The site on this bacterial HEPN domain-containing protein posed a problem of mixed chemistry. Its helices exposed leucine, valine and methionine side chains among many acidic groups and a few basic ones, so a binder had to cover the greasy patches while accommodating the charges between them. The structures and binding effects described here were all computed, and none has been tested by experiment.

Target sequence: MNDNRVRVLKNKAEQDYTTVTILMSAQGSSPDIIVFHIQQMIEKLLKAFLVKMNVLYRFTHDITYLLEEAINIDGTFRNYYEISELLAPYAVIVRYEEGYEISFEEAEVLLDRALKLREKILCSIT

Starting nanobody, numbered sequentially along the chain: QVQLQESGGGLVQAGGSLRLSCAASGITFSSNTLAWYRQTPGKQRERIAIILSTNFAIYVDSVKGRFTISRDDAKNTMYLQMNSLIPEDTAVYYCNLYDLEDFKLEQFWGRGTQVTVSS

The two are predicted to dock like this:
């Protein structure tokens, strides 16, 4: 059961990553939609880690909370606090209105940092 | 203090090749996103290639297939291999580093190196 749940979460996170790479290459893509998928990828991977470690977590999209639970298991996850805080707003942002802008370059830097966390999680699950 | 320095520019005939280098001091590349920009006279600076710390690279269409961005983090150096050069590639080429520290995104720029492609 946990192994199947972990596999499903990993596969869904890979779908988000594939979406990000396609949108990054398309050039006409919305940076905030790119970052939304980066956040979704990290959320699913953090959940996969907690499931793998047999730790219950409350139903949430809050990746800062999920990271704090991961830190309680493996303190080296603290190195990723900043990227998780920067991604967290994108869990619930629906960009129908003005007020929050992110550049394409900023989205790329967020992806770069998020891929380091992705690598950490994937290594920790195996 | 962070400093970036480009080298390897010069005059080259159309169809030729150049390799640009960017060396950094005051910061290590190891977790930073790096890019090459260029600027032609009278135009805005444009980013032509970016490389993530994972070596994932993205190019603008005008250089795709001809230019290759790479990084050697052990040497704290980034490269741009430029093949099949055309006169439209004539520009000042800039090294760029994106740094995310203390919730602040910063960019650092080199001074630029001139590339001139003659027909």
């Amino acid at each position: 059961m946990n192994d199947n749940r972990v596999r499903v979460l990993k596969n869904k996170a890979e779908q988000d990553y594939t979406t990000v790479t396609i949108l990054m290459s398309a050039q006409g893509s919305s940076p905030d939609i790119i970052v939304f998928h980066i956040q979704q990828m990290i959320e699913k991977l953090l959940k996969a880690f907690l499931v793998k470690m047999n730790v219950l977590y409350r139903f949430t999209h809050d990746i800062t909370y999920l990271l704090e639970e991961a830190i309680n298991i493996d303190g080296t996850f603290r190195n990723y606090y900043e990227i998780s805080e920067l991604l967290a707003p994108y869990a619930v942002i629906v960009r129908y209105e003005e007020g929050y802008e992110i550049s394409f370059e900023e989205a790329e830097v967020l992806l770069d940092r998020a891929l380091k966390l992705r690598e950490k999680i994937l290594c920790s699950i195996t | 203090q962070v400093q970036l320095q480009e080298s390897g520019g010069g005059l080259v005939q159309a169809g030729g090749s150049l390799r640009l280098s960017c060396a950094a001091s005051g910061i290590t590349f190891s977790s930073n996103t790096l890019a090459w920009y260029r600027q032609t006279p009278g135009k805005q600076r444009e980013r032509i290639a970016i490389i993530l710390s994972t070596n994932f690279a993205i190019y603008v269409d005008s250089v795709k297939g001809r230019f290759t961005i790479s990084r050697d983090d052990a040497k704290n150096t980034m490269y741009l291999q430029m093949n099949s050069l055309i006169p439209e590639d004539t520009a000042v080429y800039y090294c760029n580093l994106y740094d995310l520290e203390d919730f602040k995104l910063e960019q650092f720029w080199g001074r630029g190196t001139q590339v001139t492609v003659s027909s």

In the starting model, the binder's T33 in CDR1 and S53 in CDR2 hydrogen-bonded to target D112. The rest of the CDR2 contact was largely nonpolar and reached target T21, M24, E108, L111 and L115. Framework R47 formed a salt bridge with target E108, while CDR3 stretched from target E105 and V109 across to E82 and L86. Each mutant was compared with its parent, the best design up to that point.

T54V+E101D made predicted binding weaker. In the parent, T54 in CDR2 lay against target L115, and E101 in CDR3 only grazed target E82. One swap replaced a hydroxyl with a methyl and the other shortened an acid, but the mutant could not be placed reliably on the target, so neither could be blamed individually. The starting design remained the parent.

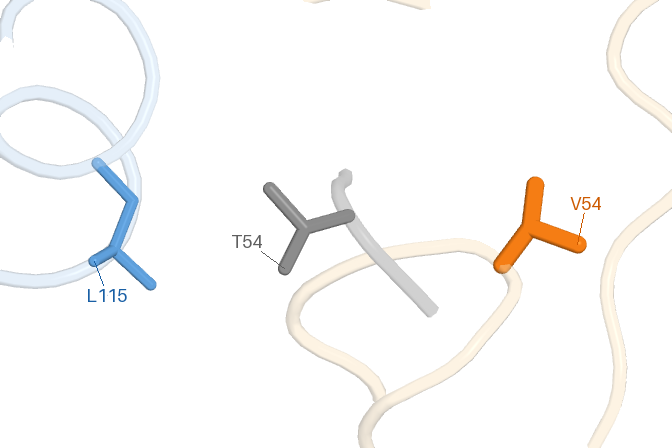
T54V is overlaid on the parent's pose beside target L115, with the old side chain gray, the new one orange and the target blue. In every panel, a dashed line is a polar contact in that particular model; the text counts only contacts that most of the models share.

N32K+T54Y was expected to reduce affinity. N32 in CDR1 had made only marginal contact with target D112, and T54 had rested on target L115. A lysine near an aspartate and an aromatic ring near a leucine were both chemically plausible, yet the model found no dependable binding mode. Added bulk may have been the trouble at either position, and both swaps were dropped.

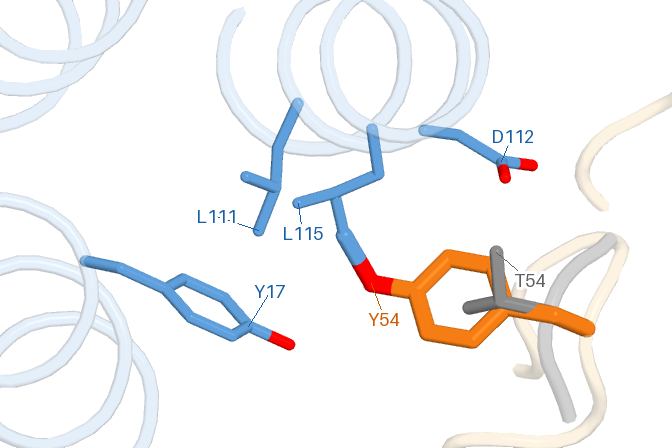
T54Y is shown with target Y17, L111, D112 and L115.

F103G gave a predicted gain in binding. This CDR3 phenylalanine had leaned on target E82, E85 and L86, with its backbone hydrogen-bonded to E82. Glycine kept that bond and gave up the side-chain contacts. A ring beside two carboxylates may have been of little value, or glycine may have let the loop relax, although the contacts alone did not explain the gain. The mutant became the parent.

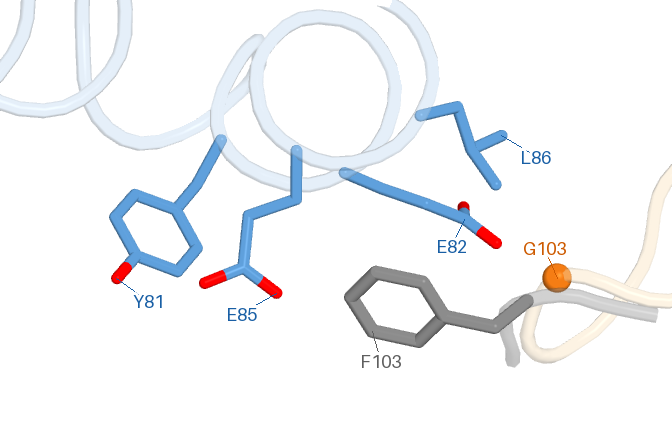
F103G is shown with target Y81, E82, E85 and L86.

With S53T+I58V, both in CDR2, predicted binding was stronger. Threonine preserved the backbone and side-chain hydrogen bonds from position 53 to target D112 and added close contact with D112 and K116. At position 58, isoleucine had rested on target M24, whereas the shorter valine only brushed M24 and S25. This mutant could not show which swap mattered, and both were carried forward.

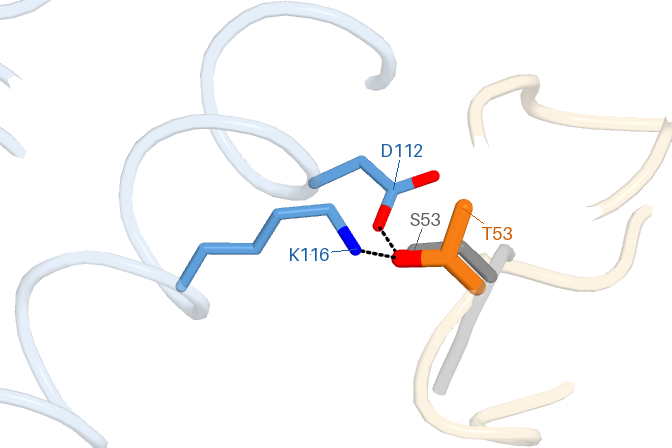
S53T is shown with target D112 and K116.

T54V on its own led to a large predicted loss. The parent's threonine sat against target L115, and with valine there the complex had no trustworthy pose. Since the two side chains are nearly the same shape, the result suggested that the hydroxyl mattered, perhaps for the loop's conformation or its contact with water. No hydrogen bond from T54 to the target accounted for it. Threonine stayed.

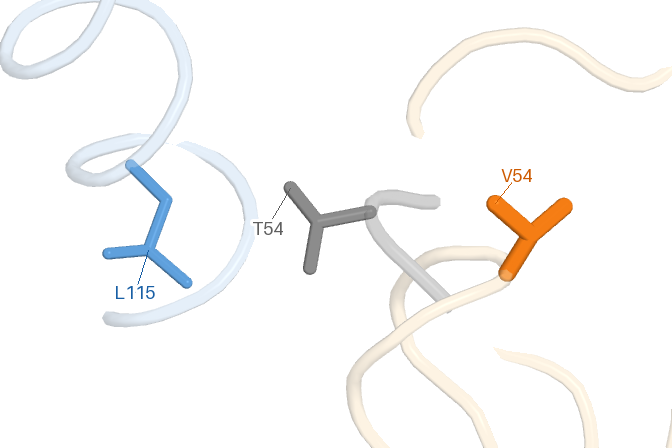
T54V is overlaid on the parent's pose next to target L115.

Y98K, in CDR3, was predicted to be harmful. Lysine kept the tyrosine's contacts with target E105 and V109 and added a salt bridge to target E108. Among other shifts, binder R47 gained a hydrogen bond to the backbone of target M24, and binder L105 lost contact with target V109. The mostly attractive changes did not explain the loss, though an exposed salt bridge often repays little of the cost of stripping water from its charges. The parent was unchanged.

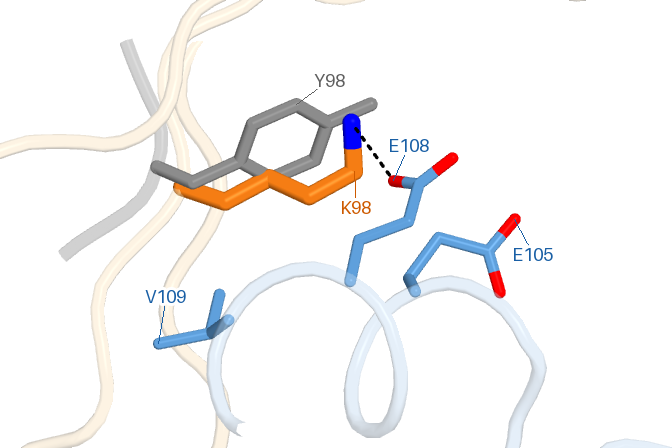
Y98K is shown with target E105, E108 and V109.

I50H was expected to reduce affinity sharply. The CDR2 isoleucine had pressed against target E108, and the histidine mutant yielded no reliable complex. Although histidine can pair with an acid, its flat polar ring was probably a poor substitute for a branched hydrocarbon in this space. The swap was discarded.

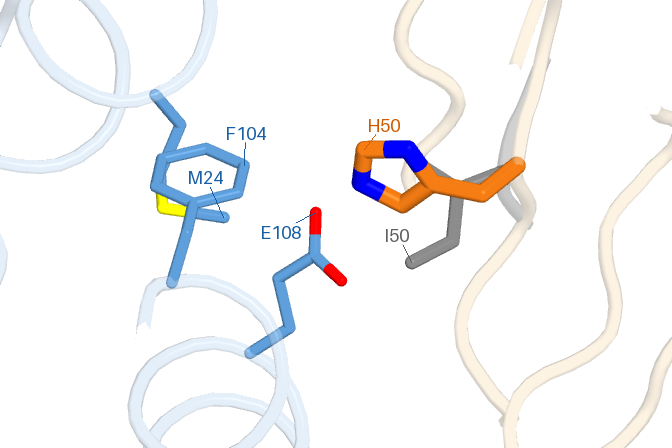
I50H is shown with target M24, F104 and E108.

F56V made predicted binding much weaker. In the parent, this CDR2 ring covered target T21 and M24, and without it the binder's placement became uncertain. Valine kept the nonpolar character but presumably lacked the reach and area to cover that patch, so phenylalanine was retained.

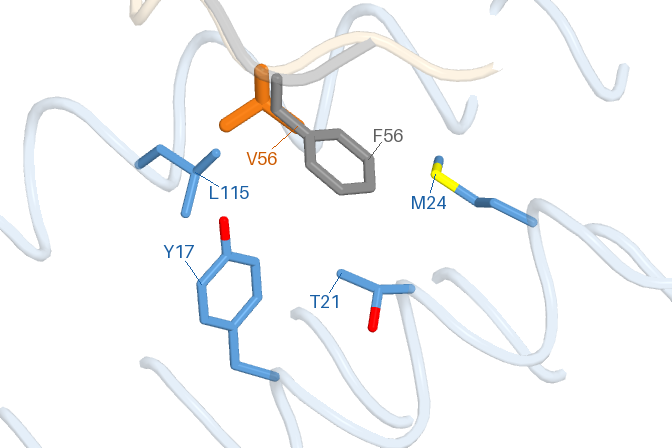
F56V is shown with target Y17, T21, M24 and L115.

L52K was predicted to be very harmful. Leucine at this CDR2 position had nestled against target L111 and D112, whereas the lysine mutant could not be modeled in a convincing pose. Even with an aspartate close by, the position seemed to need a nonpolar side chain, probably because a charge would be partly buried against L111. The swap was not kept.

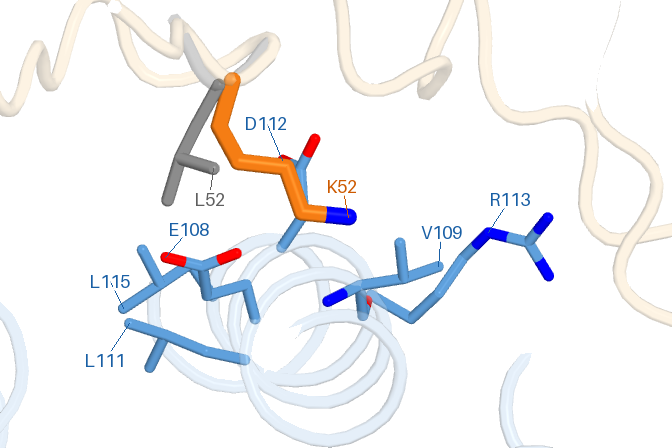
L52K is overlaid on the parent's pose among target E108, V109, L111, D112, R113 and L115.

L52F+Y98K was expected to enhance affinity. Phenylalanine held the leucine's contacts with target L111 and D112 and extended to L115, while binder T54 gained contact with target K116 and E119. K98 again bridged to target E108 and lay along E105 and V109. Because Y98K alone had been a predicted loss on the same parent, L52F made the difference, plausibly by covering more of the leucine patch. Whether lysine helped in its company was unresolved, but both swaps entered the new parent.

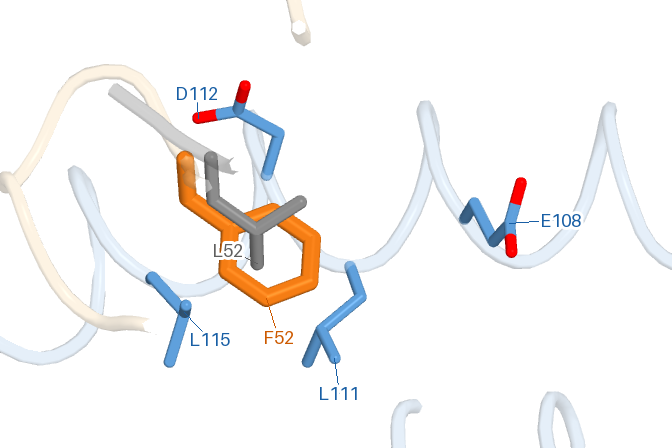
L52F is shown with target E108, L111, D112 and L115.

For D99R, in CDR3, the prediction was stronger binding. The aspartate had formed a salt bridge with target R113, while arginine lost that bridge and made only glancing contact with target V109. Binder Q107 also lost contact with target E105. Direct contacts therefore offered no explanation, but reversing the charge may have suited the generally acidic surface. R99 was carried forward.

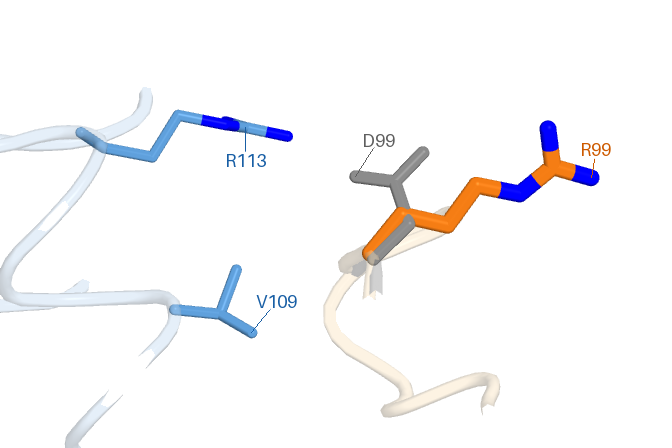
D99R is shown with target V109 and R113.

L100Y left predicted binding essentially unchanged. Like the CDR3 leucine, tyrosine lay on target V109 and L110 and kept a backbone hydrogen bond to R113. It also reached target L86, and binder L105 regained contact with target V109. The position evidently had room for a ring but drew no clear benefit from it, so the parent kept leucine.

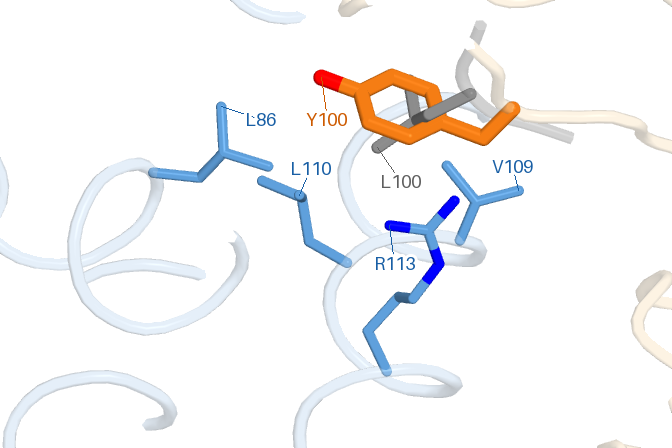
L100Y is shown with target L86, V109, L110 and R113.

T53S, a return to the starting residue, was predicted to be harmless. Serine made both hydrogen bonds to target D112 without the threonine's extra packing, and binder F52 picked up contact with target E108. The methyl group appeared dispensable in this background, which hinted that I58V had contributed to the earlier paired gain. With no advantage to serine, T53 stayed.

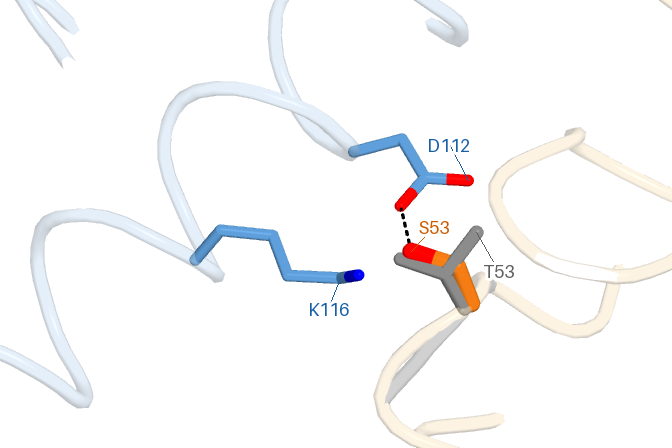
T53S is shown with target D112 and K116.

V58F+R99Q resulted in a predicted loss. Valine had by then settled on target M24 and S25, whereas phenylalanine contacted T21 instead. Glutamine gave up the arginine's light touch on target V109 and found no lasting partner, and binder D102 moved near the like-charged target E82. Either the displaced packing or the missing positive charge could have been responsible, and neither swap was kept.

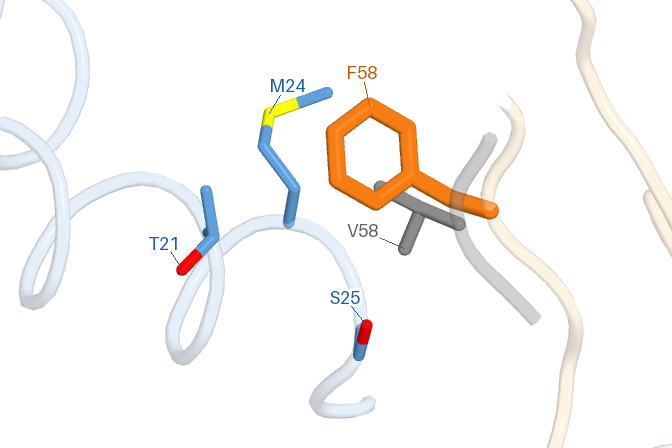
V58F is shown with target T21, M24 and S25.

R99F+L105H was expected to lower affinity greatly. In the parent's CDR3, R99 had skimmed target V109, and L105 had rested on target E105 and E106. The swaps removed a positive charge and replaced a leucine with a polar ring, leaving no credible pose in which to separate their effects. Both were dropped.

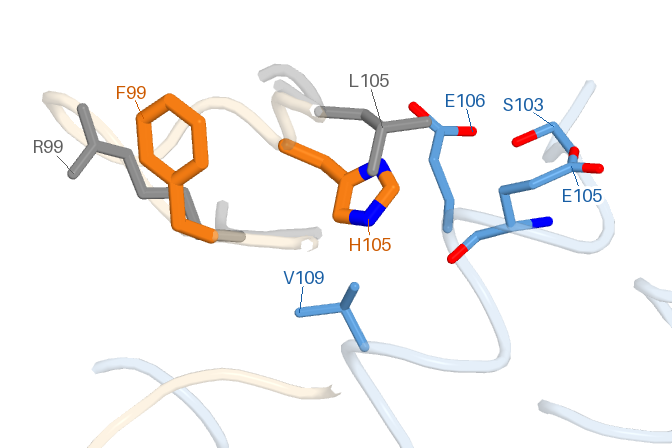
R99F+L105H is overlaid on the parent's pose near target S103, E105, E106 and V109.

The best design overall was L52F+S53T+I58V+Y98K+D99R+F103G. Its interface was modeled with confidence, and its predicted binding was much stronger than that of the starting nanobody.

Final sequence: QVQLQESGGGLVQAGGSLRLSCAASGITFSSNTLAWYRQTPGKQRERIAIIFTTNFAVYVDSVKGRFTISRDDAKNTMYLQMNSLIPEDTAVYYCNLKRLEDGKLEQFWGRGTQVTVSS

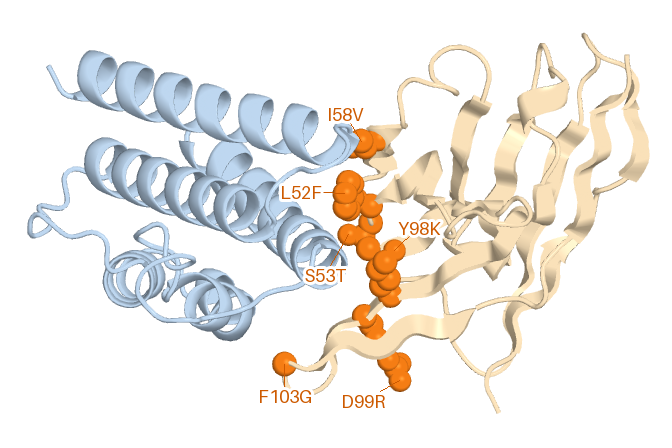
The final complex is shown with the target pale blue, the binder pale orange and the side chains that differ from the start as orange spheres.

The predictions favored a closely fitted CDR2 as the core of the interface. That meant a branched hydrocarbon at binder position 50 against target E108, phenylalanine at 52 over target L111 and L115, threonine at 54 beside target L115, and a large ring at 56 on target T21. Serine or threonine at 53 joined T33 in hydrogen-bonding to target D112, while valine at 58 covered target M24 and S25.

Around that core, the models favored R47 paired with target E108, leucine or tyrosine at 100 over target V109 and L110, glycine over phenylalanine at 103, and arginine over aspartate at 99. Leucine at 105 was retained but never varied alone, and K98 was supported only alongside F52. The swaps to avoid, by prediction, were lysine at 52, histidine at 50, and valine at 54 or 56. A nearby acid on the target was not reason enough to replace a well-seated nonpolar side chain with a charged or polar one.